The target is an archaeal helix-turn-helix transcriptional regulator, or possibly a single domain of one, and the binder is a nanobody.

Target sequence: MFDLNTIIEKISFLDKIVGKWYLLILLTIVINDSMGFYRLKKEMKVITSAVLSKKLKILEETKLIGKKILIENPRRVEYFITEEGKKFVSSVEDIFKLNLPSKGY

Starting nanobody: QVQLQESGGGLVQAGGSLRLSCAASGRPLSDFPMAWFRQTPGKEREFVAAIDWDGSSTLYADSVKGRLTISRGNAKNTVSLQMNVLKPDDTAVYYCAAIEVPLPYLTLYWGQGTQVTVSS

A model of the two together, with the target as the first chain:
Amino acid sequence: MFDLNTIIEKISFLDKIVGKWYLLILLTIVINDSMGFYRLKKEMKVITSAVLSKKLKILEETKLIGKKILIENPRRVEYFITEEGKKFVSSVEDIFKLNLPSKGY
Amino acid sequence: QVQLQESGGGLVQAGGSLRLSCAASGRPLSDFPMAWFRQTPGKEREFVAAIDWDGSSTLYADSVKGRLTISRGNAKNTVSLQMNVLKPDDTAVYYCAAIEVPLPYLTLYWGQGTQVTVSS
Repeated sequence: MFDLNTIIEKISFLDKIVGKWYLLILLTIVINDSMGFYRLKKEMKVITSAVLSKKLKILEETKLIGKKILIENPRRVEYFITEEGKKFVSSVEDIFKLNLPSKGY
Repeated sequence: QVQLQESGGGLVQAGGSLRLSCAASGRPLSDFPMAWFRQTPGKEREFVAAIDWDGSSTLYADSVKGRLTISRGNAKNTVSLQMNVLKPDDTAVYYCAAIEVPLPYLTLYWGQGTQVTVSS
């Protein structure tokens, strides 16, 4: 079991230097393999839909996440972390020794 | 691009204090969050402390909390590490680093290092 308070403190600092929400979004997607917008918003708790949409667009444009269509009619879309996104998260973890949950999935 | 130079290292008795300083040239330190790392021979560099652009947020490794304090003087273009209640385990080469962080990259610019030796 990892120390959640230590991780929250580190992520809060890193959010400030990387840009708010980006690292938390990436980590949430990695832990859950992929996620739709609504579930992401619930996991993020206080983020607004407008802010989450903007952050996801930037992460997609920088190629840290991708988007996939699970179902047509009704259309179901989920976000997944790319290889580039995994490398970014791994670099942050290694440099700052975050001791995050295993990514060995 | 940015050049960093640490100073203030030396030999100190256990329980003693040192203040490390890191001076920058080439670019202002106000452009960067800053950090201190340390390294003993045969081991990887270990995170010690970090500070954001204006000093309003800091982060410390668990092993140094309460004993080491990072601060910055952007007008003086320096970052400092006040080290109190030093232990032999704090013996290492200490490096300052400037963090450049536009997505998707995280880049560190390293100083040359300064030796801190804590004798028992």

The site is mostly helical. One stretch of the target presents the hydrophobic residues F13, I17, V18 and Y22 along with the charged E9, K10 and K16. Another supplies F88, V92, I95 and F96, with K97 in the loop just beyond. T62 and the loop residue L64 also belong to this surface.

In the starting design, the nanobody's CDR2 lies against the target's stretch from E9 to I17, and CDR1 reaches I17. CDR3 covers the hydrophobic surface from I17 and V18 across to L64, F88, I95 and F96. The framework takes part too: its F37 and F47 rest on the target's I95 and F96, while its E44 and K65 form salt bridges with the target's K97 and E9.

Every structure and binding effect described here comes from computation, and none from measurement. Numbering runs sequentially along each chain, without an antibody numbering scheme. All changes are in the nanobody, and each variant is made from and compared with the working design, meaning the best one so far.

S56T, in CDR2, leaves predicted binding about the same. Serine donates or accepts hydrogen bonds through its hydroxyl, and here it makes one with the target's K16. Threonine keeps the hydroxyl and adds a methyl group, but only grazes that lysine. Since the bond disappears at no evident cost, it probably contributes little. The starting sequence remains the working design.

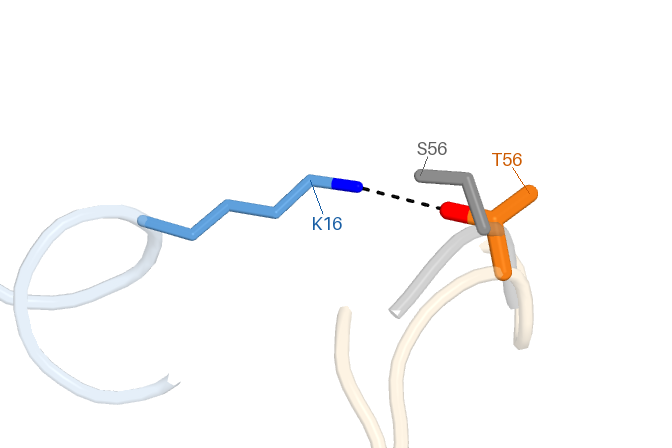
S56T beside the target's K16, with the old side chain in gray, the new one in orange and target residues in blue. These views use one predicted model apiece and draw its polar contacts as dashes; the discussion ignores those that don't recur across predictions.

With A50R, also in CDR2, the modelled interface deteriorates sharply. The small alanine sits against the ring of the target's F13, whereas the arginine variant cannot be placed on the target with any confidence. A likely explanation is that a long, charged side chain finds neither room nor a partner where a methyl group used to fit. Alanine stays.

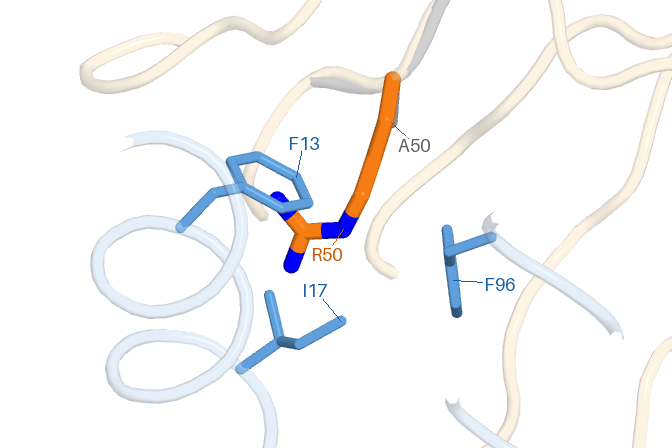
A50R, with the variant laid onto the earlier design's pose, near the target's F13, I17 and F96.

P33G, in CDR1, makes no appreciable difference to predicted binding. Proline's ring lies on the target's I17, and glycine, having no side chain, hardly reaches it. The neighbouring contacts rearrange: the nanobody's W53 gains a hydrogen bond to the backbone of the target's K16 and S57 settles against that lysine, while the salt bridge from D52 and the hydrogen bond from S56 are lost. These gains and losses may roughly cancel, and the working design keeps its proline.

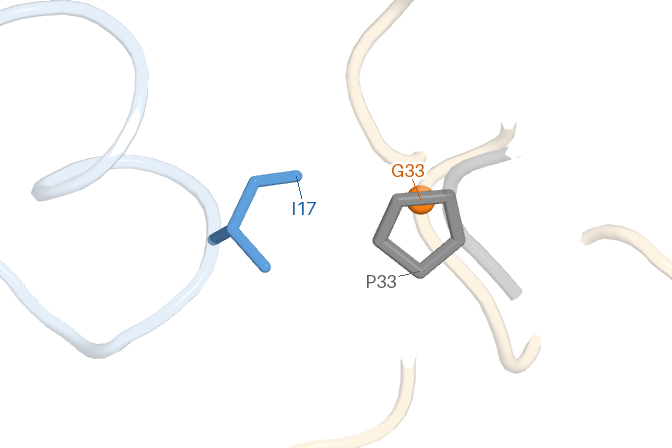
P33G next to the target's I17.

The CDR2 variant D52L is about as likely to bind as the working design, by the model. Aspartate both leans on the target's K16 and forms a salt bridge with it. Leucine cannot pair with a charge, but it stays against K16 and extends to F13 and I17. Elsewhere, the nanobody's L106 meets the target's V92, and S56 loses its hydrogen bond. Hydrophobic contact seems able to stand in for the ion pair here, which is reasonable given that much of a lysine side chain is hydrocarbon. The change is not adopted.

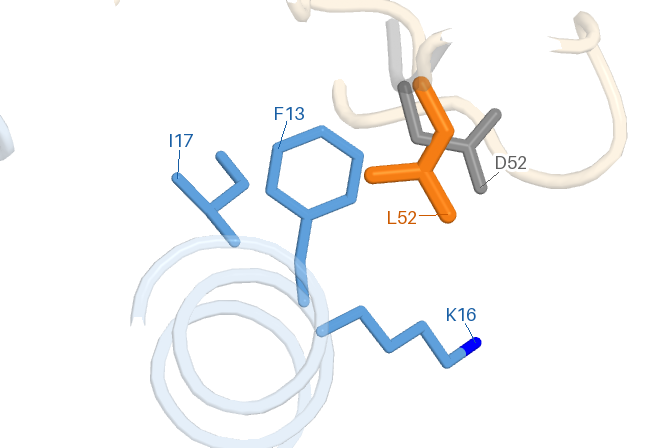
D52L among the target's F13, K16 and I17.

I51L, in CDR2, leaves the modelled interface essentially as it was. Isoleucine has only glancing contact with the target's F13, and the same is true of leucine. Exchanging one hydrophobic isomer for another presumably matters little when neither is much engaged with the target, and I51 is retained.

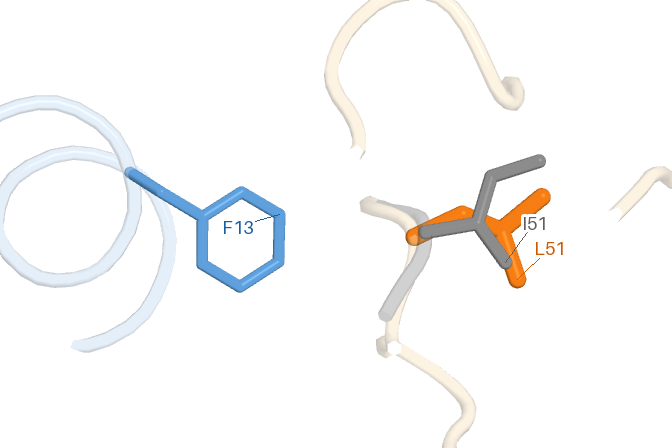
I51L and the target's F13.

P33Y, in CDR1, gives a poorer predicted binder. The compact proline on the target's I17 is replaced by a large aromatic ring with a hydroxyl at its tip, and the model no longer finds a reliable arrangement for the complex. There are therefore no new contacts to interpret. Since glycine is tolerated here, excess bulk is a more plausible cause than the loss of proline itself. The variant is set aside.

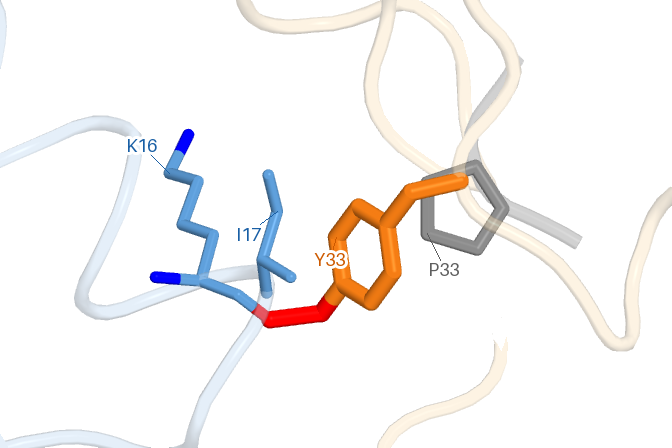
P33Y near the target's K16 and I17.

P33F is predicted to bind more weakly than the working design. Phenylalanine keeps proline's contact with the target's I17 and spreads onto F13 and K16. The nanobody's S57 also comes to rest on K16, while S56 loses its hydrogen bond. Touching more of the target does not guarantee a better fit, and the ring may be crowding its neighbours. Phenylalanine lacks tyrosine's hydroxyl, so that group alone is unlikely to explain the tyrosine result. Proline stays.

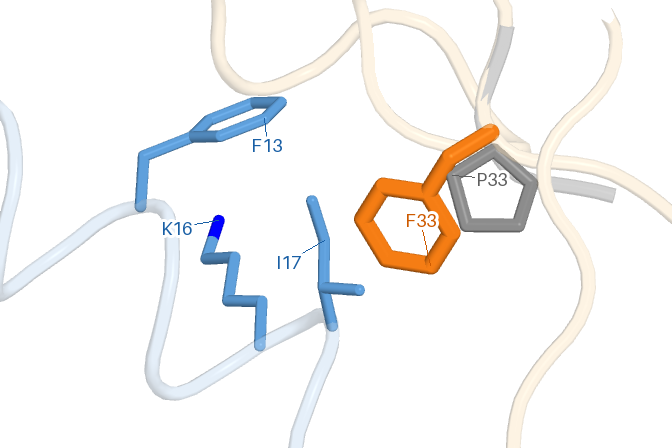
P33F with the target's F13, K16 and I17.

I99Q, in CDR3, is predicted to destabilize the complex greatly. Isoleucine lies against both I17 and F96 of the target, linking hydrophobic residues from separate stretches of its chain. With glutamine, no dependable binding geometry emerges. An amide gives up hydrogen bonds to water when it is buried, and these nonpolar neighbours would offer nothing in return. The working design keeps I99.

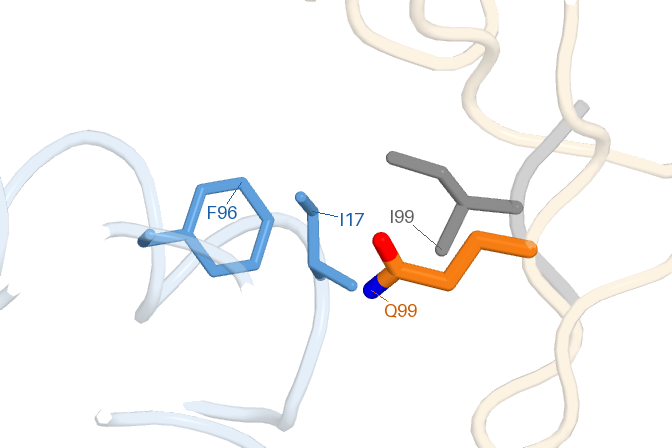
I99Q by the target's I17 and F96.

D52G makes the nanobody far less likely to bind, by the model. Aspartate's packing and salt bridge with the target's K16 are both removed, and the position of the nanobody becomes uncertain. Leucine is tolerated at this position, so losing the charge is probably not the whole story. Position 52 seems to need a side chain that occupies the space beside K16, and glycine may also loosen CDR2. This change is discarded.

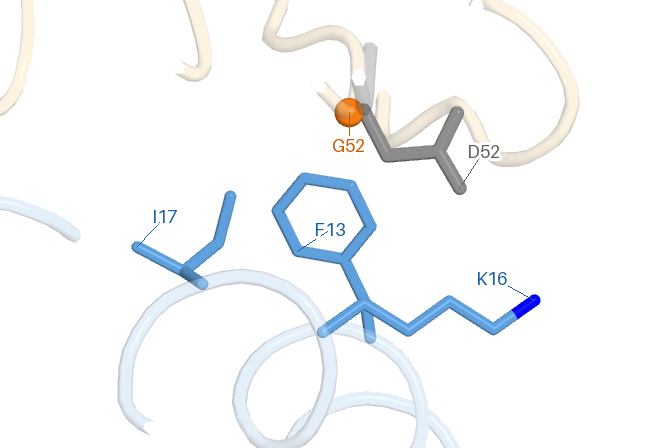
D52G near the target's F13, K16 and I17.

The CDR3 variant I99E is a much poorer predicted binder. It puts a carboxylate where isoleucine meets the target's I17 and F96, and the model again fails to settle on a trustworthy complex. Burying an unpaired charge is generally costly. However, neutral glutamine also fares badly, so the shared cause is more likely the loss of a well-fitting hydrophobic side chain. Isoleucine remains.

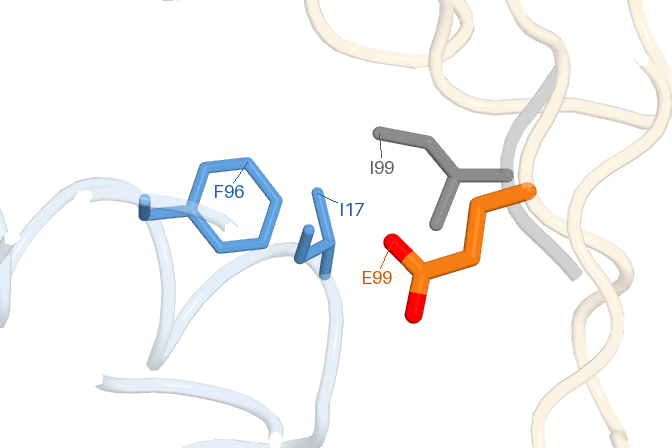
I99E, with the variant laid onto the earlier design's pose, beside the target's I17 and F96.

With S57D, in CDR2, the modelled interface improves. Serine rests on the target's F13 and hydrogen-bonds to K16. Aspartate preserves the F13 contact and turns the hydrogen bond into a salt bridge. Meanwhile the nanobody's S56 lets go of K16, and its L106 gains contact with the target's V92. A short acidic side chain plausibly suits this spot because it complements the lysine's charge while adding little bulk against the aromatic ring. The S57D variant becomes the working design.

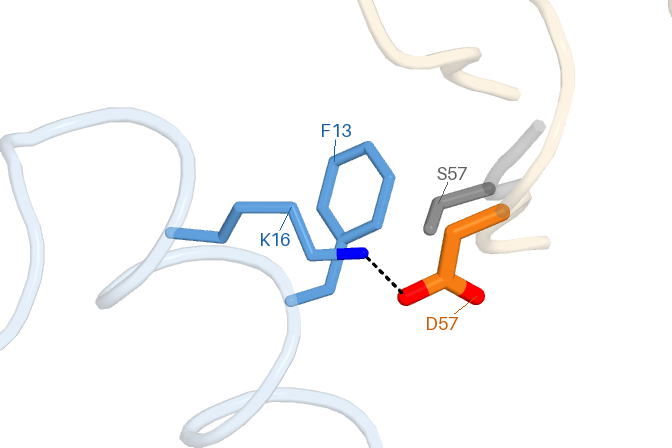
S57D with the target's F13 and K16.

P33V, made in CDR1 of this new working design, is predicted to bind much more weakly. Valine touches the target's F13 as well as the I17 that proline contacts, and the nanobody's D57 and V101 gain packing on K16 and I17, respectively. Farther away, its L59 leaves the target's K10, and the salt bridge between its K65 and the target's E9 breaks. Valine is not large, but it branches close to the backbone and may shift the way the nanobody sits. Shape seems to matter here as well as size. The change is dropped.

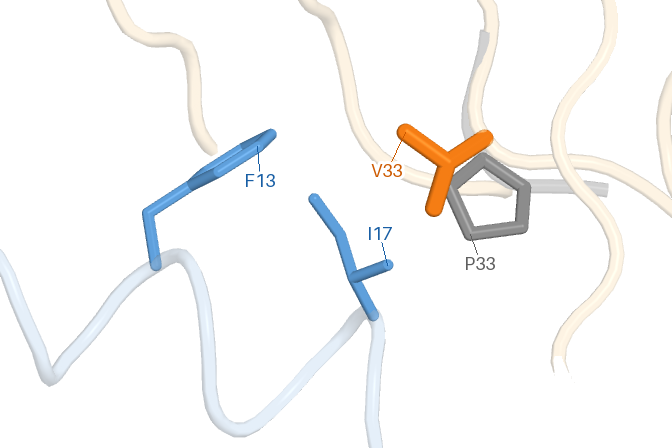
P33V against the target's F13 and I17.

P33W causes a large deterioration in the modelled interface. Tryptophan reaches the target's K16 in addition to I17, and the nanobody's V101 gains contact with I17. However, A50 separates from the target's F13, W53 separates from I17, and the salt bridge from E44 to the target's K97 is lost. The indole may act as a wedge, making contacts of its own while prying others apart. Of the replacements tried, only glycine, which adds no bulk, matches proline. P33 is kept.

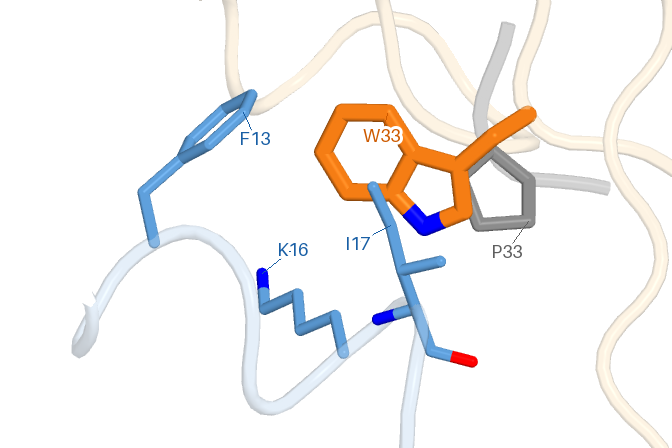
P33W beside the target's F13, K16 and I17.

P102V, in CDR3, is predicted to stabilize the complex. Neither proline nor valine makes lasting contact with the target, so direct packing does not explain the result. The adjacent L103 gains contact with the target's T62, while L106 loses its contact with V92. Proline restricts the backbone, and replacing it may let the loop seat L103 more comfortably, although that is only an inference. The working design now carries S57D+P102V.

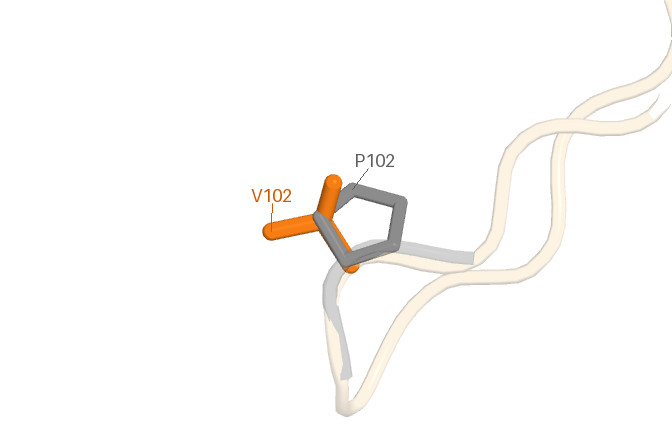
P102V, with no target residue close enough to be drawn.

Y105F, in CDR3, has no clear effect on predicted binding. Tyrosine only brushes the target's F88, and phenylalanine does likewise. The hydroxyl that distinguishes them appears to do little for the interface, and the working design is unchanged.

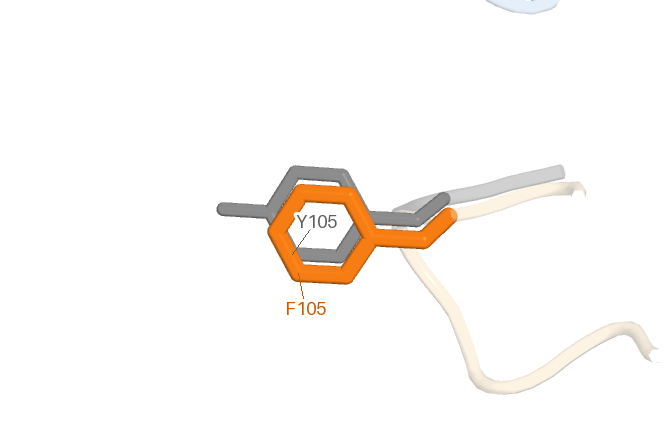
Y105F, with no target residue near enough to be shown.

With L108E, in CDR3, the nanobody is less likely to bind, by the model. Leucine lies against the target's I95. Glutamate still does, and the nanobody's L106 joins it there. The contact survives but its chemistry differs: a charged group is probably a poorer partner for isoleucine than leucine's hydrocarbon is. L108 stays.

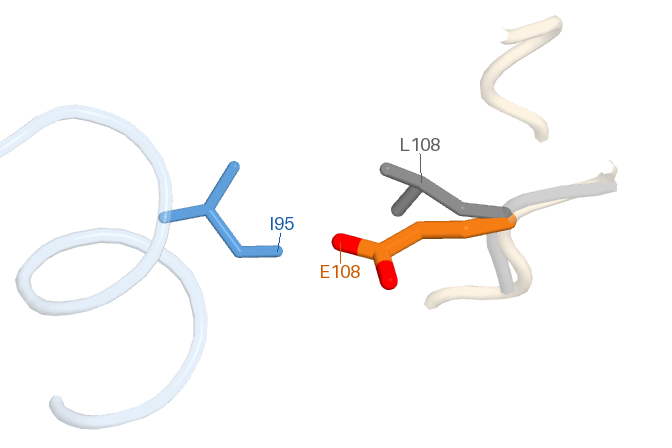
L108E against the target's I95.

The CDR3 variant Y105R is neither a better nor a poorer predicted binder. Arginine, like the tyrosine it replaces, is only marginally in touch with the target's F88. A position that accepts both an aromatic ring and a long positive side chain probably lies at the edge of the interface, with access to solvent. Tyrosine is retained.

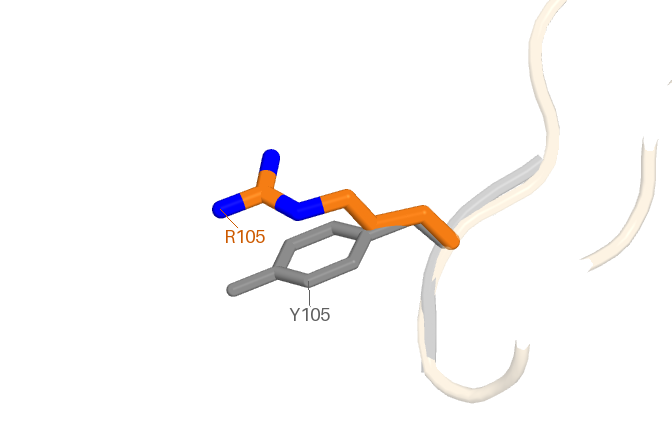
Y105R, with no target residue within drawing range.

I99T, in CDR3, is predicted to weaken binding severely. In the current working design, isoleucine packs against the target's F96. Threonine loses this contact and only skims I17, and new contacts from the nanobody's L106 to the target's V92 and I95 do not make up for it. Threonine branches at the same carbon as isoleucine but is smaller and polar. Together with glutamine and glutamate, it points to a need for hydrophobic bulk at this position. The change is not carried forward.

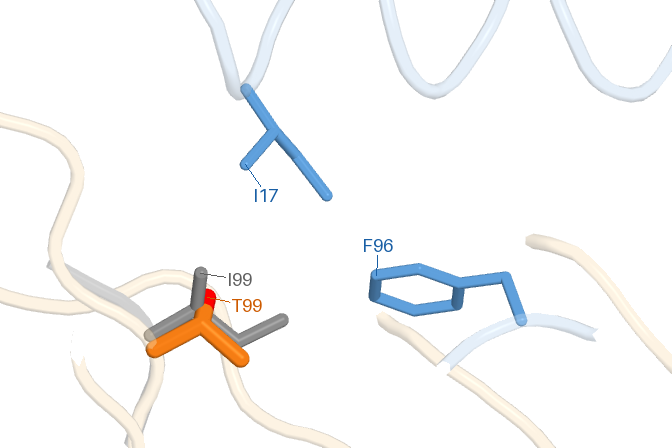
I99T near the target's I17 and F96.

The best design overall is S57D+P102V. It is predicted to bind far more tightly than the starting nanobody, and its interface is modelled with confidence.

Final nanobody: QVQLQESGGGLVQAGGSLRLSCAASGRPLSDFPMAWFRQTPGKEREFVAAIDWDGSDTLYADSVKGRLTISRGNAKNTVSLQMNVLKPDDTAVYYCAAIEVVLPYLTLYWGQGTQVTVSS

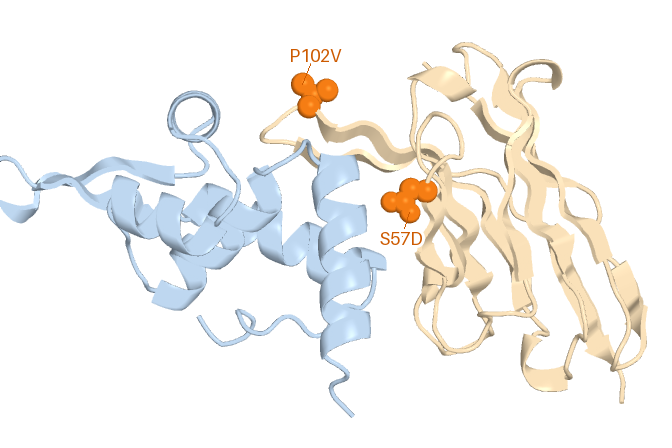
The whole final complex, with the target in pale blue, the nanobody in pale orange and the side chains that differ from the start as orange spheres.

For this target, the predictions favor a binder that covers the hydrophobic surface with well-fitting nonpolar side chains. The clearest case is the nanobody's I99 on the target's F96, followed by L108 on I95. V101, L103 and P104 extend this coverage across the target's I17, V18, Y22, T62, L64 and F88, and valine is preferred to proline at position 102, apparently for an indirect reason. The framework's F37 and F47 and the salt bridges from E44 and K65 persist in the final model, though no variant tests them directly.

Around the target's F13, K16 and I17, the predictions favor compact residues: alanine at nanobody position 50, proline or glycine at 33, aspartate or leucine at 52, and aspartate at 57. In the final model D52 holds the salt bridge to K16 while D57 retains only its packing on F13, so the benefit of D57 may not depend on a fixed ion pair. Positions 51 and 56 accept the conservative changes tried, and 105 accepts quite different chemistries. The things to avoid, by the model, are polar or charged side chains at 99, an acid at 108, arginine at 50, glycine at 52, and aromatic rings or valine at 33.